The target is the yeast cell wall synthesis Kre9/Knh1-like N-terminal domain-containing protein from Rasamsonia, possibly a single domain of it.

Target sequence: MRFFQSLAAVAAFCSSALALTVTSPTAGDIWDFSTPKDIRFQANPNDPPVVSIILIQPRSNWQTKLADNVNVTEGHYTTQPNPSVPNGKGYVIELTDGNGEVAHSAPFTVQKGLNKYLHCGYLE

Starting nanobody binder, numbered sequentially: QVQLQESGGGLVQAGGSLRLSCAASGRTFSDYGMGWFRQAPGKEREFVAAINVDGDITNYADSVKGRFTISRDNAKNTVYLQMNSLKPEDTAVYYCAAGFIITAGSRPYYWGQGTQVTVSS

Here is the predicted structure of the unmutated complex.
Amino acid sequence: MRFFQSLAAVAAFCSSALALTVTSPTAGDIWDFSTPKDIRFQANPNDPPVVSIILIQPRSNWQTKLADNVNVTEGHYTTQPNPSVPNGKGYVIELTDGNGEVAHSAPFTVQKGLNKYLHCGYLE
Amino acid sequence: QVQLQESGGGLVQAGGSLRLSCAASGRTFSDYGMGWFRQAPGKEREFVAAINVDGDITNYADSVKGRFTISRDNAKNTVYLQMNSLKPEDTAVYYCAAGFIITAGSRPYYWGQGTQVTVSS
Repeated sequence: MRFFQSLAAVAAFCSSALALTVTSPTAGDIWDFSTPKDIRFQANPNDPPVVSIILIQPRSNWQTKLADNVNVTEGHYTTQPNPSVPNGKGYVIELTDGNGEVAHSAPFTVQKGLNKYLHCGYLE
Repeated sequence: QVQLQESGGGLVQAGGSLRLSCAASGRTFSDYGMGWFRQAPGKEREFVAAINVDGDITNYADSVKGRFTISRDNAKNTVYLQMNSLKPEDTAVYYCAAGFIITAGSRPYYWGQGTQVTVSS
């Protein structure tokens, strides 16, 4: 019986669904982009090798490009300070290869200055 | 992953109305803006309308303003296109699309299969 050859092909097709994953920011994180922030991601062998990173707030139709030409094998990207990012909820980080979205983060909050006073209880 | 399925297309006389629906499945509908695009035979796909995640920001192509209304029901994972005062020029396959932000120049990642709208004179 030669049926197992067909099952092997089906299994290989199903495994091709693995994709690039954004691991930071996570849901509910509060970020202040006026300081450098470390965006982390886990790449897989079939992922696009280079991506752009877009910061998006869908509720307001607001977005800005944070980076071009980021090598996914590095597993992270540290942002340049951007004090112009508006405060608000529902932000996502989107990774794109120019043909569309490759991956996105969970929704998180942008709040300037909040991390100084709330994150550690007492800072400065 | 979002999967989109359009419905409500058909044949209608000029001046008539149709309501298109787009049902979404998957865990990300409420995280995305939604839009409608259309493609007539021999023409490029063109933007029709878009609505943000909350439903409070909408945009329309100039050719449909005042006649078409986009809306969404996040509890039902559905976006709608109410098409009134239909013209033969509105004849096209209508596609539902999803992306964080949808504009006339955007390239949405998620697309439905399309539904045919035919407006006879």

All structures and binding changes described here are computational predictions, not observations.

## Variant 1 (CDR3)

The substitution is isoleucine 101 to phenylalanine. Ile101 packs against target Ile56, Asn61, Trp62 and Gln63. The interface is predicted to become much weaker than in the starting design. No reliable binding pose emerges, perhaps because the ring is too bulky for this site.

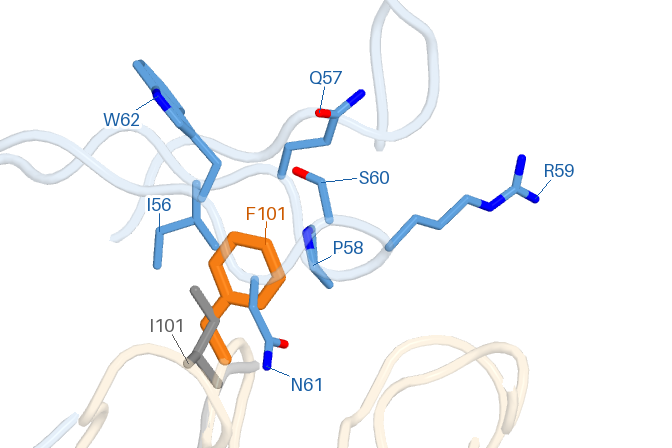
Isoleucine 101 to phenylalanine, overlaid on the earlier pose near target Ile56, Asn61 and Trp62 (old side chain gray, new orange, target blue). The close-ups each come from a single predicted structure, whose polar contacts are dashed; some don't hold up in repeat predictions, and the text doesn't count them.

## Variant 2 (CDR2 and CDR3)

Isoleucine 57 to proline is paired with tyrosine 110 to phenylalanine. Ile57 rests on target Ser60, and Tyr110 grazes target Glu101. Computed binding is much weaker. The complex cannot be placed with confidence. Proline may distort CDR2, but neither substitution is tested alone.

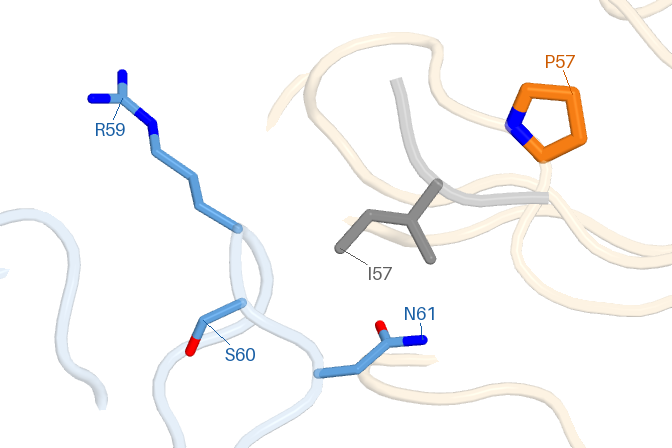
Isoleucine 57 to proline, overlaid on the earlier pose near target Arg59, Ser60 and Asn61.

## Variant 3 (CDR2 and CDR3)

This variant combines isoleucine 57 to asparagine with phenylalanine 100 to leucine. Ile57 contacts target Ser60, while Phe100 lies against target Ile56, Pro58, Val92 and His104. Predicted binding falls relative to the starting design.

Asn57 only brushes target Arg59, and Leu100 gains target Glu94 but leaves Pro58 and Val92. Binder Tyr32 now packs on target His104, and binder Asp56 forms a salt bridge with target Arg59. Lost nonpolar packing at either substituted position may outweigh these gains.

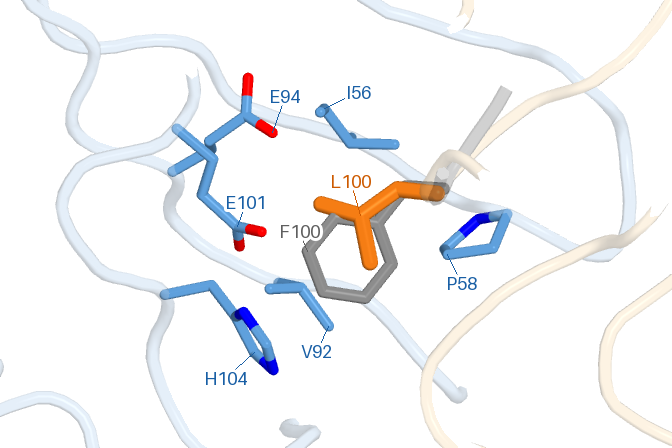
Phenylalanine 100 to leucine, with target Ile56, Pro58, Val92, Glu94 and His104.

## Variant 4 (CDR2)

The substitution is aspartate 54 to glutamine. Asp54 packs against target Arg59 and forms a salt bridge with it. The modelled interface becomes weaker. Gln54 keeps the packing but offers a neutral hydrogen bond, probably a poorer match for arginine's positive charge. Binder Ile57 also shifts from target Ser60 to Asn61.

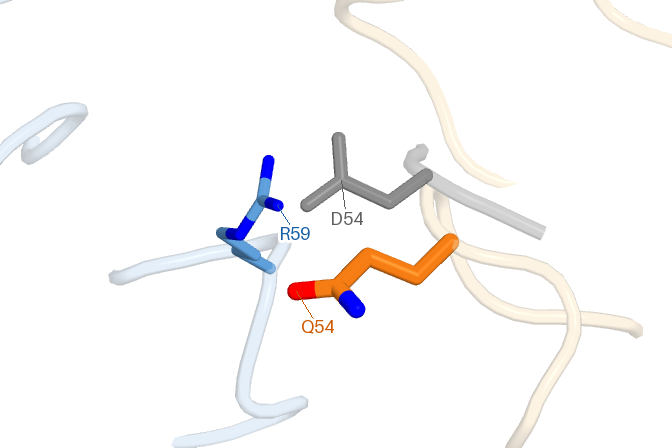
Aspartate 54 to glutamine, with target Arg59.

## Variant 5 (CDR1 and CDR3)

Aspartate 31 to lysine accompanies phenylalanine 100 to leucine. Asp31 skims target Pro58, and Phe100 covers the target's Ile56, Pro58, Val92 and His104 patch. The calculation gives weaker binding. Lys31 lightly touches target His104, and Leu100 retains all of phenylalanine's partners, so the contacts do not explain the decline.

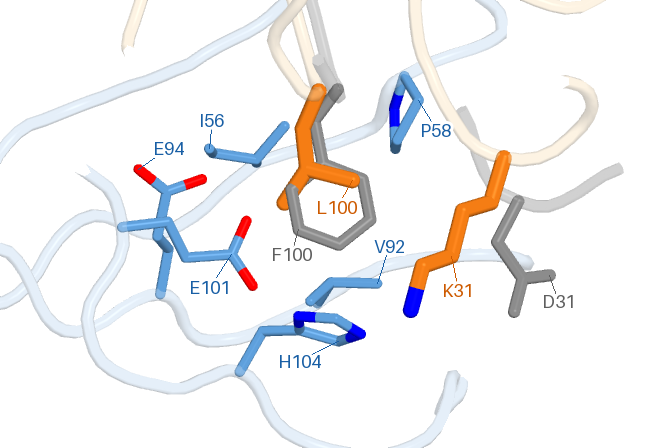
Phenylalanine 100 to leucine and aspartate 31 to lysine, with target Ile56, Pro58, Val92 and His104.

## Variant 6 (CDR3)

The substitutions are arginine 107 to lysine and tyrosine 109 to arginine. Arg107 hydrogen-bonds to the backbone of target Gly98, and Tyr109 packs on target Gly100 and Glu101. Predicted binding rises over the starting design, and both substitutions carry forward.

Lys107 keeps the Gly98 bond, Arg109 packs on target Glu101 and hydrogen-bonds to its backbone, and binder Ile57 gains target Asn61. Added positive charge plausibly suits this acidic target loop, although the individual contributions are unresolved.

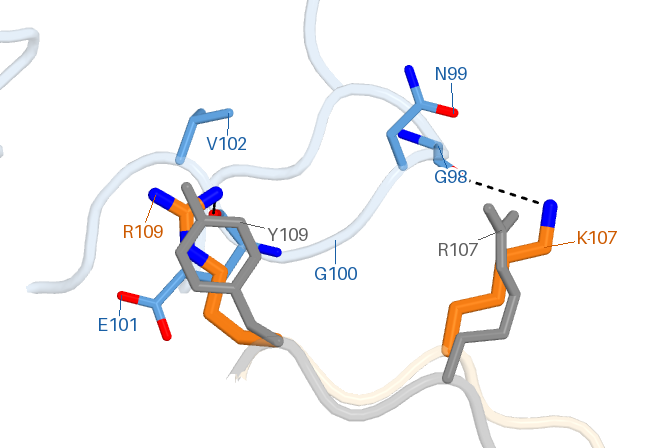
Tyrosine 109 to arginine and arginine 107 to lysine, with target Gly98 through Val102.

## Variant 7 (CDR2)

The substitution is valine 53 to phenylalanine. Val53 sits against target Pro58 and Arg59. The interface is expected to be much weaker than in the best design so far. No dependable pose is found, suggesting little room for a ring beside this short target helix.

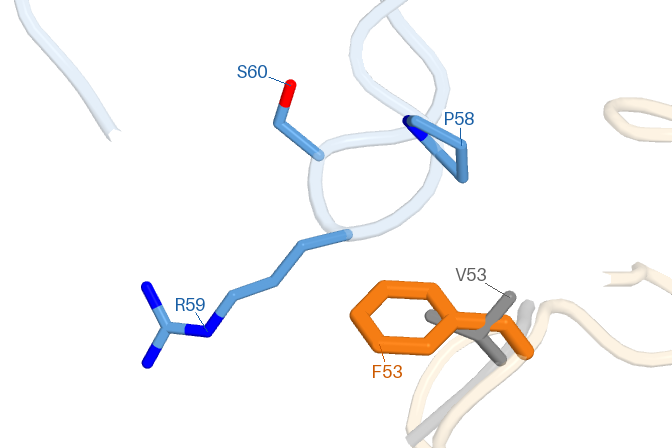
Valine 53 to phenylalanine, with target Pro58, Arg59 and Ser60.

## Variant 8 (CDR3)

Phenylalanine 100 to tyrosine adds a hydroxyl to the ring touching target Ile56, Pro58, Val92 and His104. Computed binding is far weaker. Tyr100 keeps those partners and adds a hydrogen bond to target His104, so the contacts alone offer no explanation. Burying a polar group in this largely nonpolar patch may be costly.

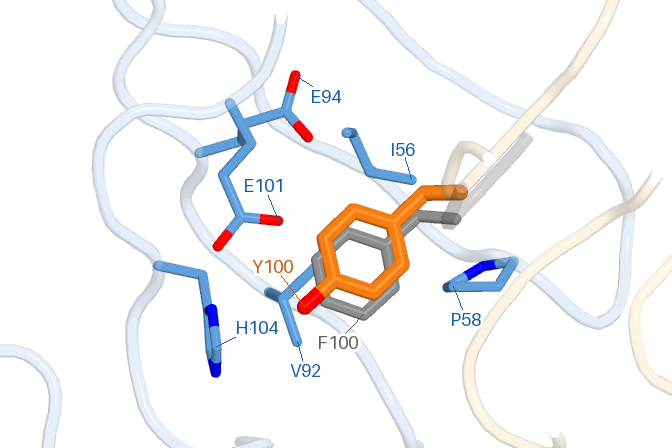
Phenylalanine 100 to tyrosine, with target Ile56, Pro58, Val92 and His104.

## Variant 9 (CDR3)

Phenylalanine 100 to valine puts a small, branched side chain on the same patch. Predicted binding drops sharply against the best design so far. Val100 no longer reaches target Val92, and neighboring binder Ile101 loses target Trp62. Valine is probably too short to fill the site.

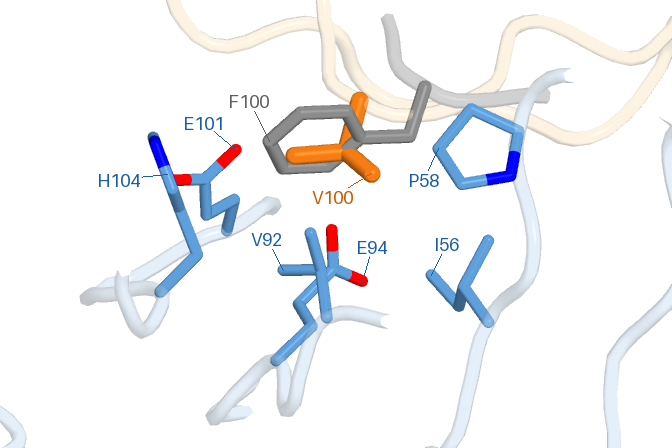
Phenylalanine 100 to valine, with target Ile56, Pro58, Val92 and His104.

## Variant 10 (CDR2)

The substitution is asparagine 59 to aspartate. Binder Asn59 makes only glancing contact with target Asn61. The modelled interface becomes neither appreciably stronger nor weaker, and the substitution is not kept. Asp59 has no persistent target contact, consistent with a peripheral position.

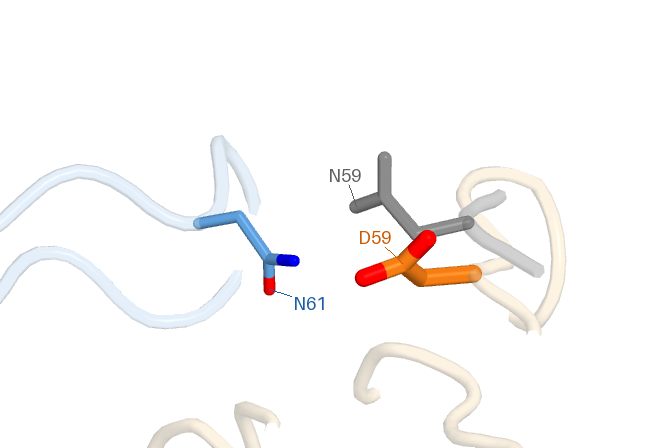
Asparagine 59 to aspartate, with target Asn61.

## Variant 11 (CDR2 and CDR3)

Aspartate 54 to glutamate is combined with arginine 109 to tryptophan. Asp54 pairs with target Arg59, while Arg109 engages target Glu101. The calculation gives much weaker binding.

Glu54 preserves the salt bridge. Trp109 leaves target Glu101 to hydrogen-bond with Glu94 and pack on Thr96, Asn99 and Gly100, and binder Ile57 loses target Asn61. Either the missing positive charge or the longer acid could be responsible.

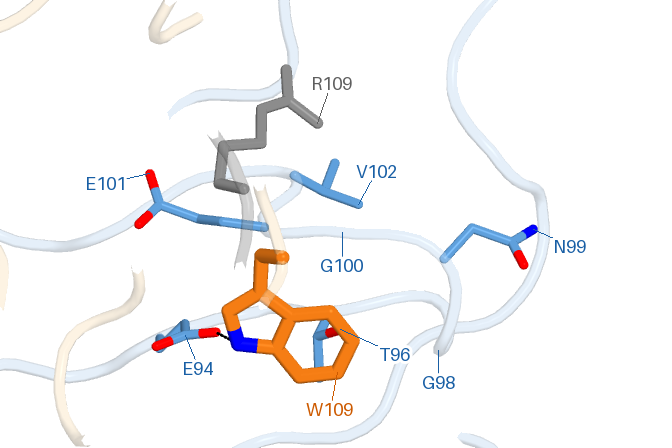
Arginine 109 to tryptophan, with target Glu94, Thr96, Asn99, Gly100 and Glu101.

## Variant 12 (CDR2)

Aspartate 54 to tyrosine replaces the acid paired with target Arg59. Predicted binding is far below that of the best design so far. Tyr54 still packs on the arginine but forms no salt bridge. As with glutamine, the lost charge probably matters, and the ring's bulk may add to the penalty.

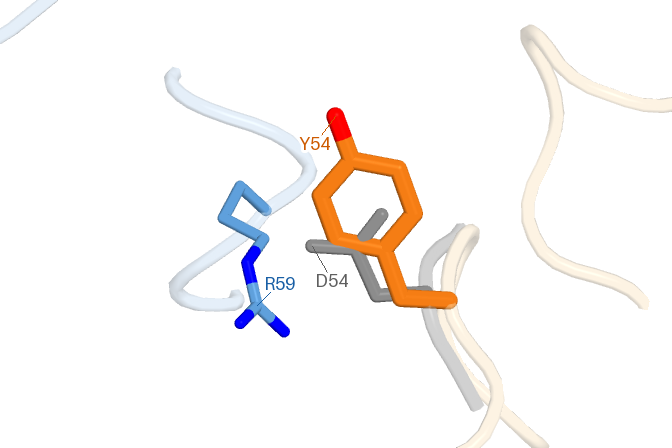
Aspartate 54 to tyrosine, with target Arg59.

## Variant 13 (CDR3)

The substitution is glycine 99 to alanine. Binder Gly99 has no lasting contact with the target. The interface is predicted to become stronger, and this variant becomes the best design so far, retaining Lys107 and Arg109.

Ala99 also makes no stable contact, and binder Lys107 loses its bond to target Gly98. The benefit is probably indirect: alanine restricts backbone motion and may steady the loop bearing binder Phe100 and Ile101.

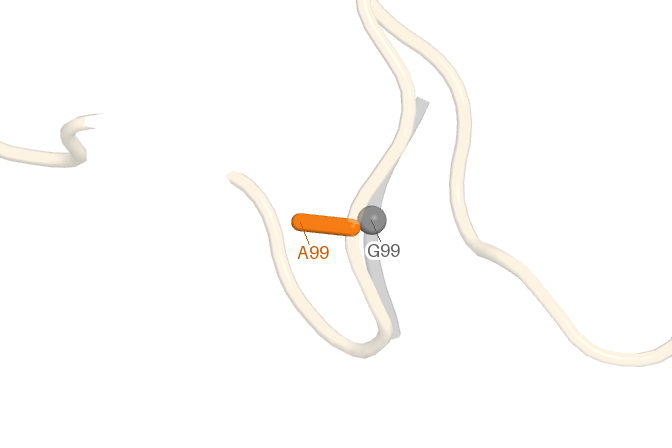
Glycine 99 to alanine, with no target residue close enough to be drawn.

## Variant 14 (CDR2 and CDR3)

Aspartate 54 to glutamate is paired with arginine 109 to glycine. Asp54 binds target Arg59. Arg109 now forms a salt bridge with target Asp97, and both packs on target Gly100 and Glu101 and hydrogen-bonds to their backbones. Computed binding is weaker.

Glu54 again keeps its salt bridge, whereas Gly109 merely grazes the target loop. Losing arginine's interactions is the likelier cause, though glutamate is never tested alone.

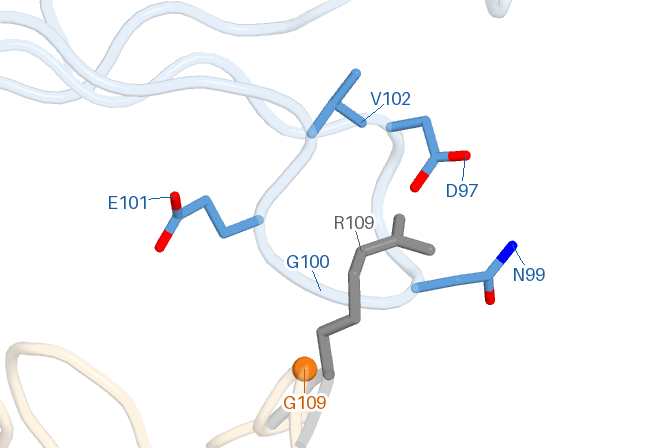
Arginine 109 to glycine, with target Asp97, Gly100 and Glu101.

## Variant 15 (CDR3)

The substitutions are phenylalanine 100 to tyrosine and isoleucine 101 to threonine. Together the original residues cover target Ile56, Pro58, Asn61, Trp62, Gln63, Val92 and His104. Predicted binding falls steeply from the best design so far. No credible pose results. Both substitutions add hydroxyls to a hydrophobic pair, and tyrosine alone was already unfavorable, so threonine's share is unknown.

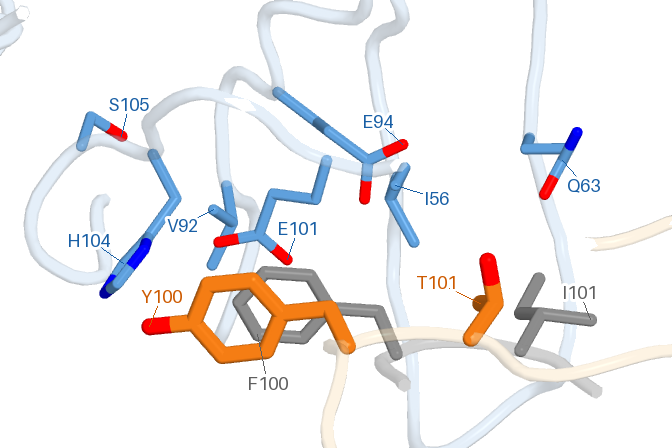
Phenylalanine 100 to tyrosine and isoleucine 101 to threonine, with target Ile56, Gln63, Val92 and His104.

## Variant 16 (CDR3)

Phenylalanine 100 to leucine and isoleucine 101 to valine alter the same pair, which meets on target Ile56. The modelled interface is about as strong as before, and neither substitution is kept.

Leu100 trades target Val92 for Glu94, Val101 packs only on target Asn61, and binder Ile57 loses that asparagine. The thinner contacts do not account for the level result, but slightly smaller nonpolar residues appear tolerable in this combination.

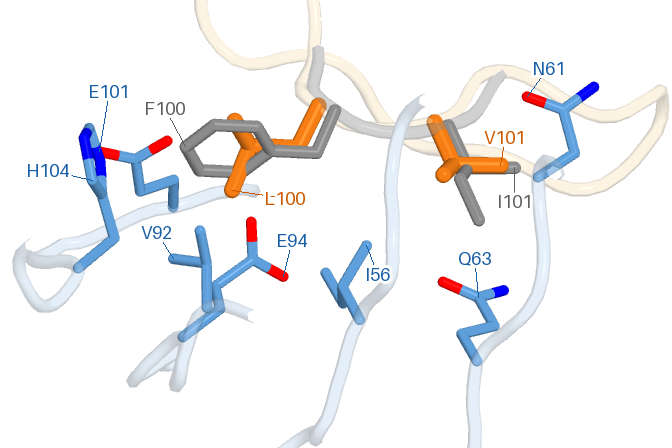
Phenylalanine 100 to leucine and isoleucine 101 to valine, with target Ile56, Asn61, Val92 and Glu94.

## Variant 17 (CDR2 and CDR3)

Valine 53 to tryptophan accompanies lysine 107 to arginine. Val53 contacts target Pro58 and Arg59, and the Lys107 backbone hydrogen-bonds to that of target Gly100. The calculation gives far weaker binding.

Trp53 retains only target Arg59, on which binder Asn52 loses its backbone hydrogen bond and Asp54 its packing. Arg107 only skims target Gly98 through Gly100. Crowding at position 53 would agree with the phenylalanine result, although Arg107 may contribute.

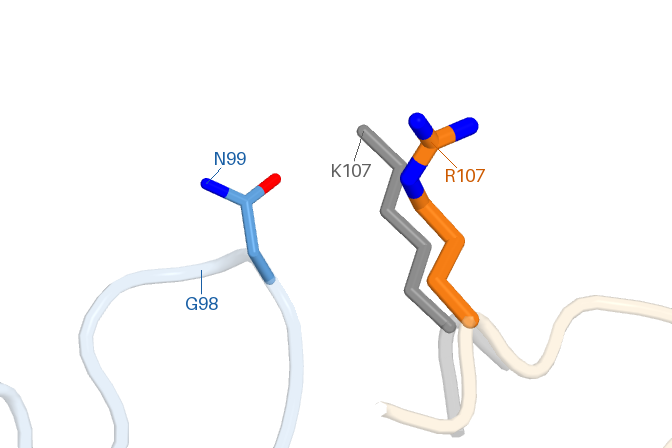
Lysine 107 to arginine, with target Gly98 and Asn99.

## Variant 18 (CDR2 and CDR3)

Valine 53 to glycine is combined with phenylalanine 100 to leucine. Both original residues pack on target Pro58, among other partners. Predicted binding is greatly reduced relative to the best design so far.

Gly53 makes no sustained contact, and Leu100 touches only target Glu94 and His104. Binder Asn52, Ile57 and Ile101 lose target Arg59, Ser60 and Trp62, respectively. Shrinking both side chains probably loosens the fit around the target helix.

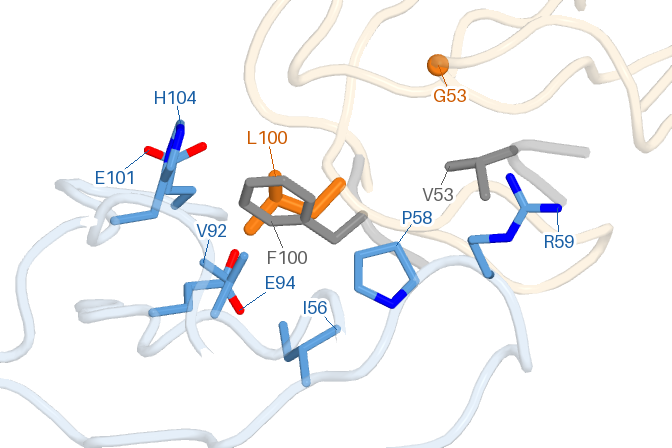
Phenylalanine 100 to leucine and valine 53 to glycine, with target Pro58, Arg59, Glu94 and His104.

## Final design and target preferences

The best design overall is variant 13, carrying glycine 99 to alanine, arginine 107 to lysine and tyrosine 109 to arginine. Its interface is confidently modelled, and its predicted binding is much stronger than the starting design's.

Final sequence: QVQLQESGGGLVQAGGSLRLSCAASGRTFSDYGMGWFRQAPGKEREFVAAINVDGDITNYADSVKGRFTISRDNAKNTVYLQMNSLKPEDTAVYYCAAAFIITAGSKPRYWGQGTQVTVSS

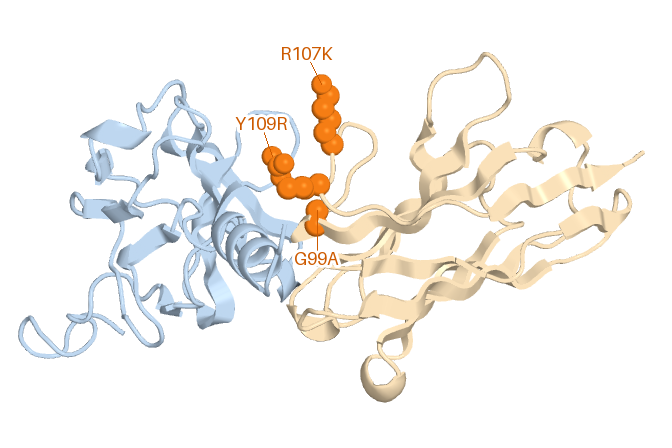
The final complex, with the target pale blue, the binder pale orange and side chains differing from the start as orange spheres.

The predictions favor a hydrophobic center, with binder Phe100 on target Ile56, Pro58, Val92 and His104, and binder Ile101 on target Ile56 and Asn61 through Gln63. Alanine at binder position 99 may hold this pair in place.

At the target helix, they favor compact nonpolar residues at binder positions 53 and 57, with binder Asp54 pairing with target Arg59 and binder Asn52 bonding to that arginine's backbone. Along the acidic target loop from Asp97 to Glu101, they favor binder Arg109, introduced together with Lys107.

On the binder, they disfavor aromatic rings at 53 or 101, tyrosine or valine at 100, and neutral residues at 54. Glycine at 53, proline or asparagine at 57, and removal of Arg109 also look unfavorable, though only paired substitutions test these. Leucine at 100 keeps predicted binding level only alongside Val101.